# Reshaping a nanobody against a DUF2188 protein

The starting design was a 113-residue nanobody set against a DUF2188 domain-containing protein from Salinisphaera.

Target sequence: MTVQVYRVVRNSAYWYVEQLGTPRPCRGYRCRDNAIARAMDLASRQRPSLVRVENAAGEVEIERNFGRPASFSHAG

Starting binder sequence: QVQLQESGGGLVQAGGSLRLSCAASGNTSSTYSMGWYRQAPGKEREFVAAIFWGDDTLYADSVKGRFTISRDNAKNTVYLQMNSLKPEDTAVYYCASIEDDYWGQGTQVTVSS

Backbone model:
Amino acid sequence: MTVQVYRVVRNSAYWYVEQLGTPRPCRGYRCRDNAIARAMDLASRQRPSLVRVENAAGEVEIERNFGRPASFSHAG
Amino acid sequence: QVQLQESGGGLVQAGGSLRLSCAASGNTSSTYSMGWYRQAPGKEREFVAAIFWGDDTLYADSVKGRFTISRDNAKNTVYLQMNSLKPEDTAVYYCASIEDDYWGQGTQVTVSS
């Protein structure tokens, strides 16, 4: 099962949402929370997935997991 | 085309609570991820909270722990429960689709000291 990874990264004055395996990032956002909201919208609809929010030094500050579709359960 | 209708705004004393509602109608295929934004006089519109497909949530730091976003999919309605209100929360609150840039008309929330 391939996990889709969405990165929220800062470059200069803008925040970008990058999806691993795509040729280019989406548009830039001036507000970090708007970029995170876009990444989480995409991730929530492309499960299993996760969102990583990186600071200016490239360190992961926040990771949100959008795991398996539907609740995992067993009969009985 | 989706239509968004906010309600529940009003005047409340500091420390009080309000619950905002945003009813979506029409083409609701783009309402999987919904958010609340607010704009106080003389300030830029700011993000408050969002709820995503599968009910994951995101909150601005200024409201975390005090506000709760939720939804009732049977009614196509998103709620913002606002507790421990402060005068700084005074603003017009807008409901919006995260995906499609559709906005409600806004509902005024005024928190008196």

All structures and outcomes here were predicted computationally, and none was tested by experiment. Numbering runs sequentially along each chain, without an antibody scheme.

The binder lay along a target helix. Its CDR2 loop supplied Phe52, Trp53 and Leu58, which covered target Ile36, Ala37, Met40, Asp41, Ser44 and Arg45. Beside the helix, binder Asp56 formed a salt bridge with target Arg47, and binder Thr57 made a backbone hydrogen bond to target Arg64. Ser33 in CDR1 hydrogen-bonded to target Asp41, while framework Phe47 and CDR3 Ile98 rested against target Asp33 and Ala37, respectively.

## Round 1: G54A

The CDR2 replacement G54A gave a predicted loss. Binder Gly54 had only grazed target Arg47, yet with alanine the binder could not be placed reliably. That faint contact did not explain the result.

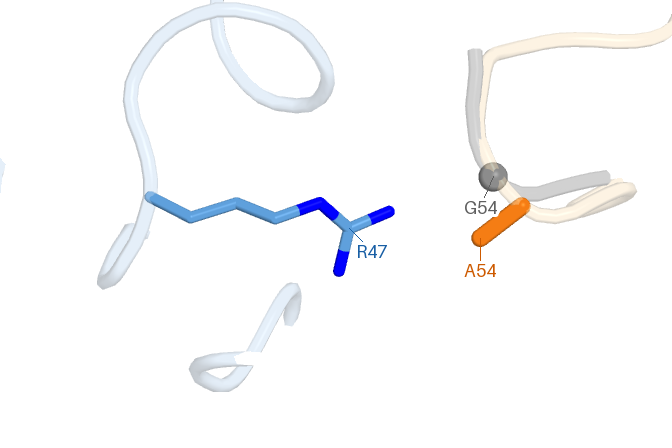
G54A beside target Arg47, with the old side chain in gray, the new one in orange and the target in blue. These views use one predicted model apiece and draw its polar contacts as dashes; the text follows the consensus of the predictions, so the two can differ.

## Round 2: S33Q

S33Q, in CDR1, brought a large predicted loss. Serine had nestled against target Asp41 and hydrogen-bonded to it, whereas the variant had no dependable pose. Glutamine can also donate hydrogen bonds, but it was probably too long for this space.

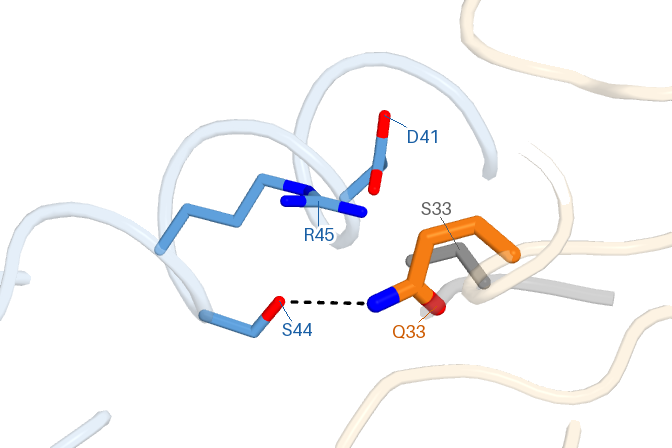
S33Q with target Asp41, Ser44 and Arg45.

## Round 3: S33T

With S33T, the predicted loss was again large. Threonine retained a hydroxyl like the one serine offered target Asp41, but the binder's placement became uncertain. This suggested that even one extra methyl group crowded the site.

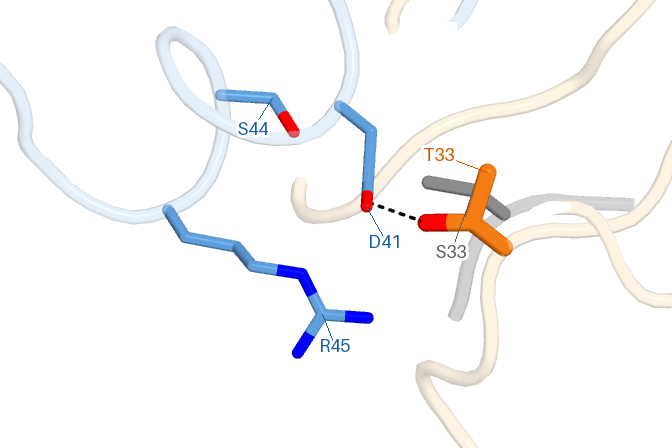
S33T with target Asp41, Ser44 and Arg45.

## Round 4: S33A/F52K/G54P

Combining S33A, F52K and G54P produced a large predicted loss. The replacements removed the hydroxyl facing target Asp41, put a charge where a ring had covered target Ala37 and Met40, and constrained the CDR2 backbone. No trustworthy pose emerged, and the effects could not be separated. The starting design remained the current lead.

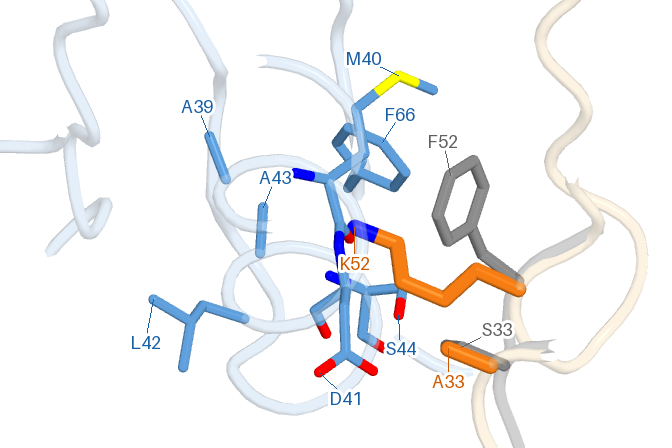
F52K and S33A, laid onto the earlier design's pose, near target Met40, Asp41 and Ser44.

## Round 5: L58F

L58F, in CDR2, brought a large predicted gain. Leucine had touched target Ile36, Ala37 and Met40; phenylalanine kept Ile36 and Met40 and reached target Asp33 in place of Ala37. The broad ring probably covered this largely nonpolar face of the helix more fully. The variant became the current lead.

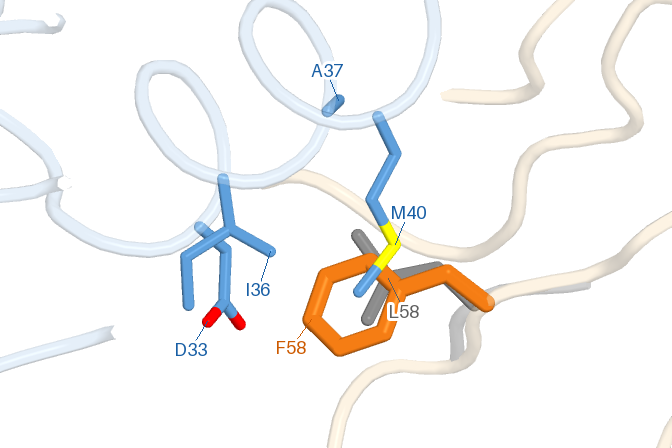
L58F with target Asp33, Ile36, Ala37 and Met40.

## Round 6: Y32D/F52H/G54I

Together, Y32D, F52H and G54I caused a large predicted loss and were dropped. Binder Tyr32 had lacked a lasting contact, and Gly54 had only brushed target Arg47 and Ala70, but Phe52 had lain against target Ala37, Met40 and Asp41. A more polar histidine may have suited that patch poorly, although with three replacements and no reliable pose the cause stayed open.

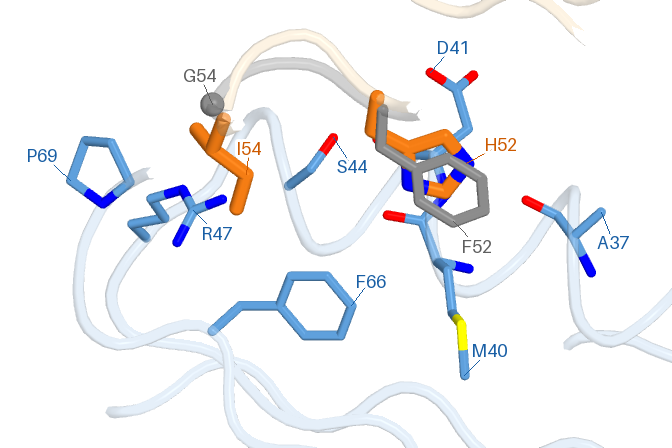
F52H and G54I, laid onto the earlier design's pose, near target Ala37, Met40, Asp41 and Arg47.

## Round 7: W53L

The CDR2 replacement W53L yielded a predicted gain and joined L58F in the current lead. Like tryptophan, leucine rested against target Ser44 and Arg45 and made a backbone hydrogen bond to target Arg47. The unchanged contacts left the gain unexplained, though a less bulky side chain may have fitted more easily at the helix end.

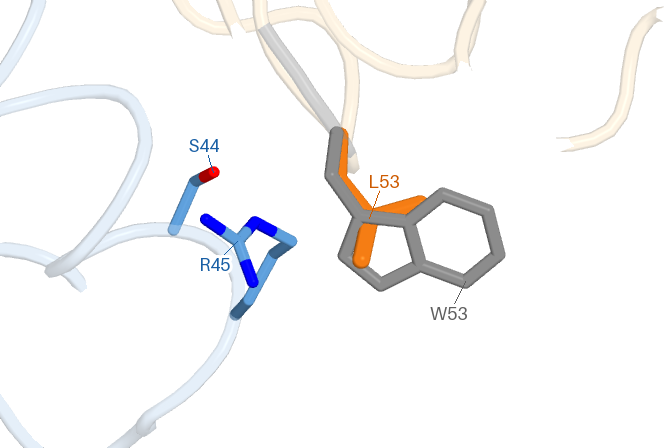
W53L with target Ser44 and Arg45.

## Round 8: M34R

M34R left the prediction essentially unchanged and was not kept. Neither methionine nor arginine at this CDR1 position touched the target consistently. Elsewhere, binder Glu99 came near target Asp41, pairing two negative charges without an evident net cost.

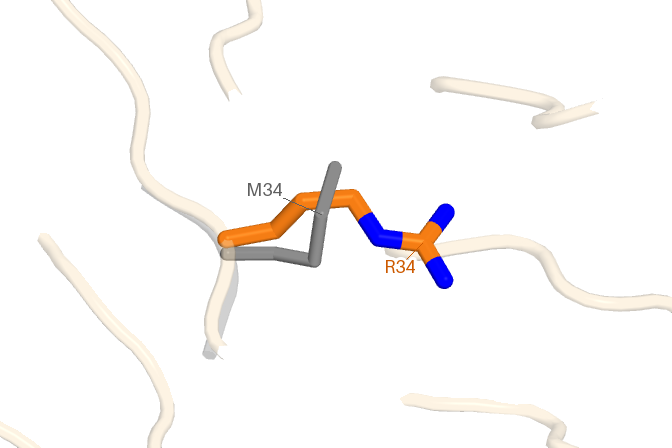
M34R, with no target residue close enough to be drawn.

## Round 9: G54L

G54L came out about level with the current lead, which kept its glycine. Where glycine had skimmed target Arg47, leucine lay against both Arg47 and Pro69, while binder Glu99 again approached target Asp41. Added contact and repulsion may have offset each other. Leucine's tolerance in this later design argued against simple crowding as the explanation for G54A.

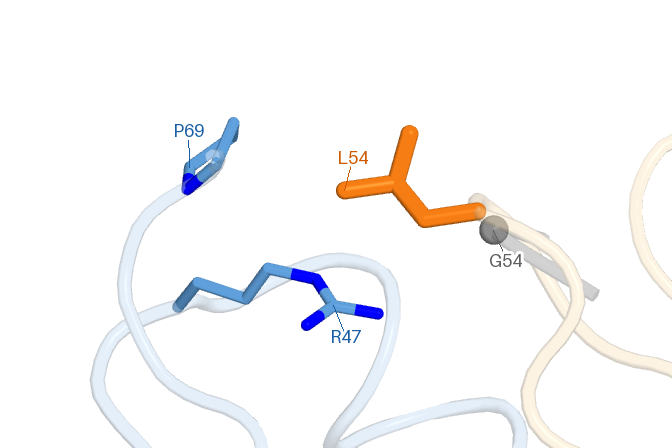
G54L with target Arg47 and Pro69.

## Round 10: Y32A/E99R/D100S

Y32A in CDR1, with E99R and D100S in CDR3, delivered a predicted gain, and all three entered the current lead. Binder Ala32 now grazed target Arg45, while position 100 still had no lasting contact. Binder Glu99 had lightly touched target Arg38 and Asp41; Arg99 instead sat near target Arg45, a potentially repulsive pairing.

Farther away, framework Glu44 gained a salt bridge to target Arg30. That bridge, or the removal of negative charge near target Asp41, may have helped, but no single replacement could be credited.

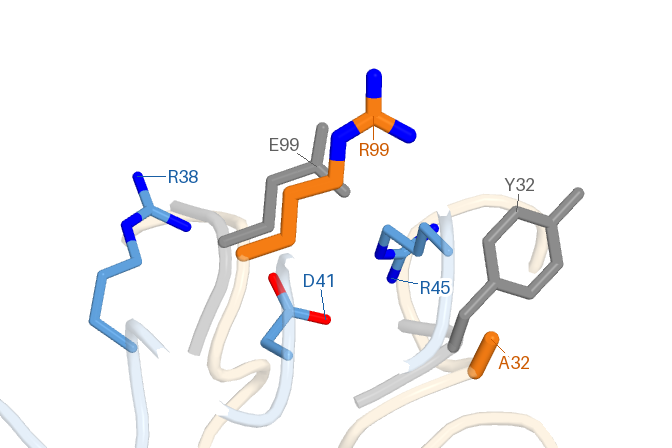
E99R and Y32A with target Arg38, Asp41 and Arg45.

## Round 11: G54N/D56M/T57S

The CDR2 combination G54N/D56M/T57S resulted in a predicted loss and was set aside. Binder Asn54 met target Phe66, and binder Ser57 preserved the backbone hydrogen bond to target Arg64. Binder Met56 lay against target Arg64 and Phe66 but could not replace aspartate's salt bridge to Arg47.

The backbone bond from binder Leu53 to target Arg47 also vanished, as did a salt bridge that the current lead made between framework Asp61 and target Arg32. These polar links plausibly outweighed the added contacts, including binder Ile98 against target Ala37.

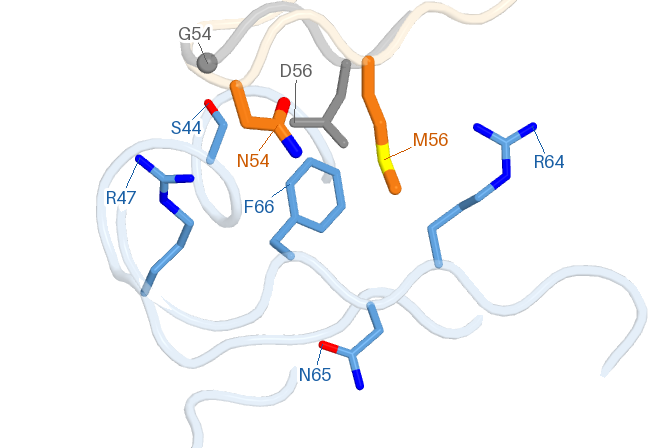
D56M and G54N with target Arg47, Arg64 and Phe66.

## Round 12: A32I/L53R/R99Y

For A32I/L53R/R99Y, the outcome was a predicted loss, so the current lead stood. Binder Ile32, like alanine, only brushed target Arg45. Binder Arg53 kept target Ser44 and the backbone bond to Arg47 but left Arg45, which binder Tyr99 now contacted without the former charge repulsion. Binder Ile98 gained contact with target Ala37, while binder Asp61 lost its bridge to target Arg32. These mixed changes identified no single cause.

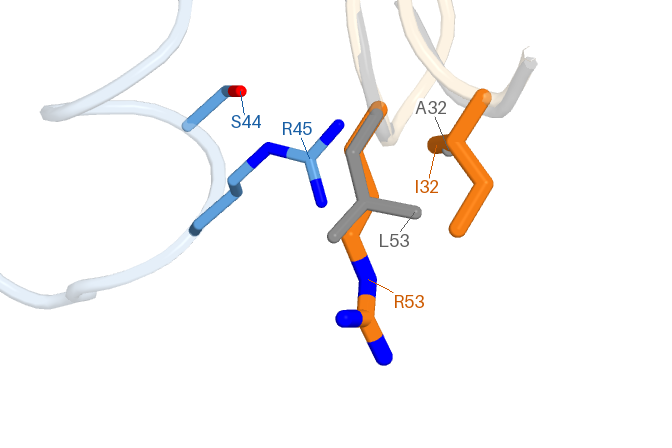
L53R and A32I with target Ser44 and Arg45.

## Round 13: L53W/F58L/R99P

L53W/F58L/R99P led to a predicted loss and was discarded. Binder Leu58 traded target Asp33 for Ala37, and binder Trp53 kept target Ser44 and Arg47 but missed Arg45. Binder Pro99, no longer repelling Arg45, only skimmed target Arg38 and Asp41. Framework Phe47 and Asp61 lost target Ala37 and Arg32, respectively. Undoing two earlier gains probably contributed, although proline's share was unknown.

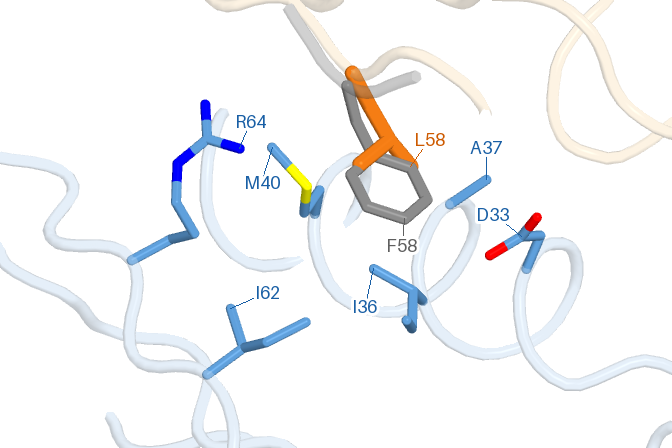
F58L with target Asp33, Ile36, Ala37 and Met40.

## Round 14: S33K

S33K incurred a large predicted loss, and serine stayed. Lysine might have been expected to turn the hydrogen bond with target Asp41 into a salt bridge, but the binder could no longer be positioned with confidence. As with glutamine and threonine, size seemed to matter more than chemical complementarity.

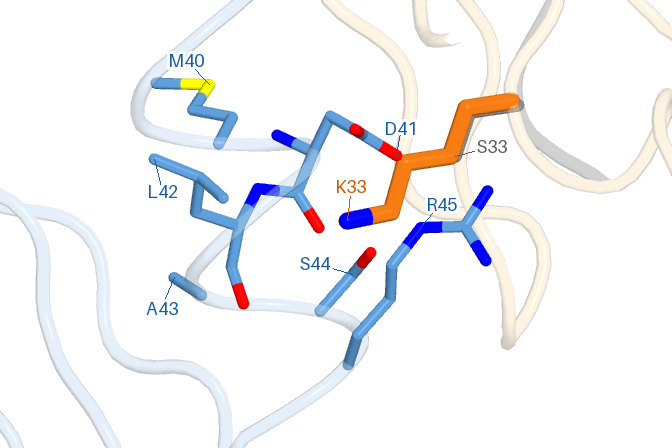
S33K, laid onto the earlier design's pose, near target Met40, Asp41, Ser44 and Arg45.

## Round 15: L53Q

L53Q made little difference to the prediction and was not adopted. Glutamine gave up leucine's contacts with target Ser44 and Arg45 but held the backbone bond to Arg47. Binder Ile98 gained target Ala37, and binder Asp61 lost target Arg32, suggesting that this salt bridge was dispensable on its own.

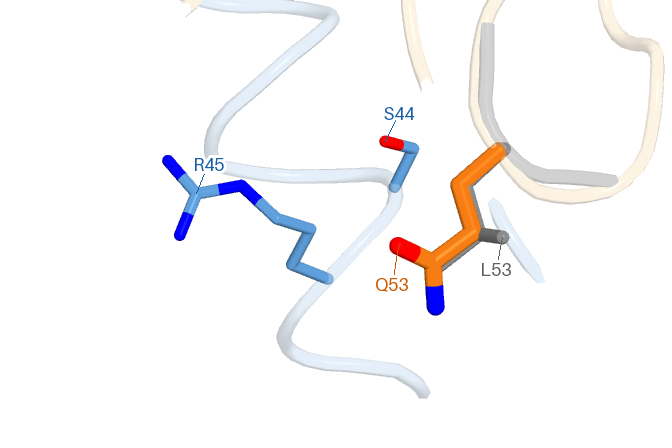
L53Q with target Ser44 and Arg45.

## Round 16: L53R

L53R alone was about neutral in the prediction, so leucine remained. Arginine likewise shed the contacts with target Ser44 and Arg45 while retaining the backbone bond to Arg47. The loss in round 12 therefore probably involved A32I, R99Y or their combination with L53R.

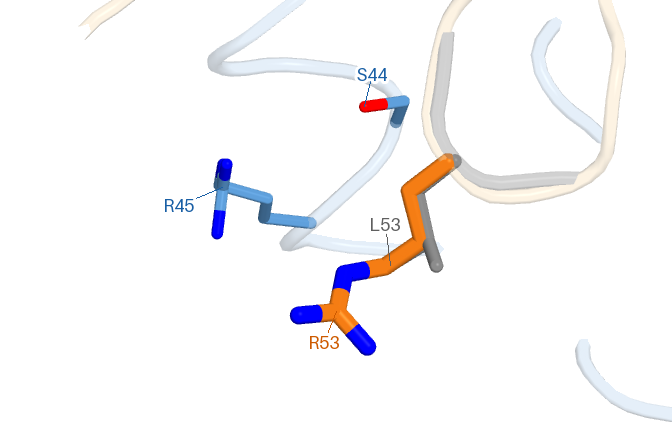
L53R with target Ser44 and Arg45.

## The resulting design: Y32A/W53L/L58F/E99R/D100S

The best design was the one formed in round 10. It showed a large predicted gain over the start and a confidently modelled interface.

Final binder sequence: QVQLQESGGGLVQAGGSLRLSCAASGNTSSTASMGWYRQAPGKEREFVAAIFLGDDTFYADSVKGRFTISRDNAKNTVYLQMNSLKPEDTAVYYCASIRSDYWGQGTQVTVSS

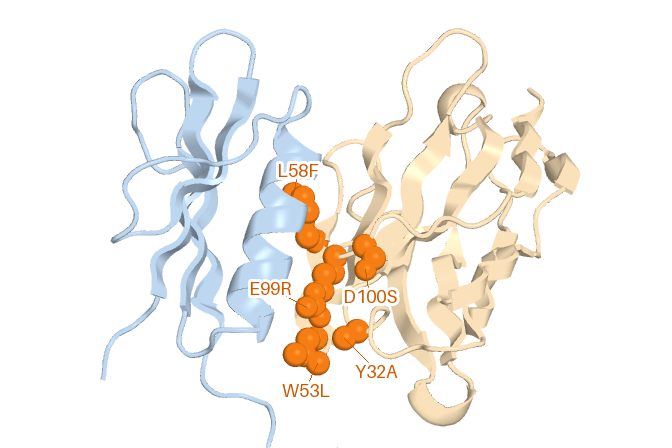
The whole final complex, with the target in pale blue, the binder in pale orange and the side chains that differ from the start as orange spheres.

## What this target wants from a binder

The predictions favored aromatic cover over target Ile36, Ala37 and Met40, supplied by binder Phe58 and Phe52, although only position 58 was tested alone. Facing target Asp41, they favored a small hydrogen-bonding serine at binder position 33, where every larger side chain tried gave a large predicted loss.

Around this core, the favored design kept backbone bonds from binder positions 53 and 57 to target Arg47 and Arg64. It also paired acidic binder Glu44, Asp56 and Asp61 with target Arg30, Arg47 and Arg32, though no bridge's value was isolated. Binder position 53 accepted leucine, glutamine or arginine, with leucine preferred to tryptophan, while Ala32, Arg99 and Ser100 were supported only as a group.

The predictions argued against enlarging binder Ser33 and, less directly, against making Phe52 polar or removing the charge of Asp56. Nothing tried at binder position 54 improved on glycine, even when it touched more of the target.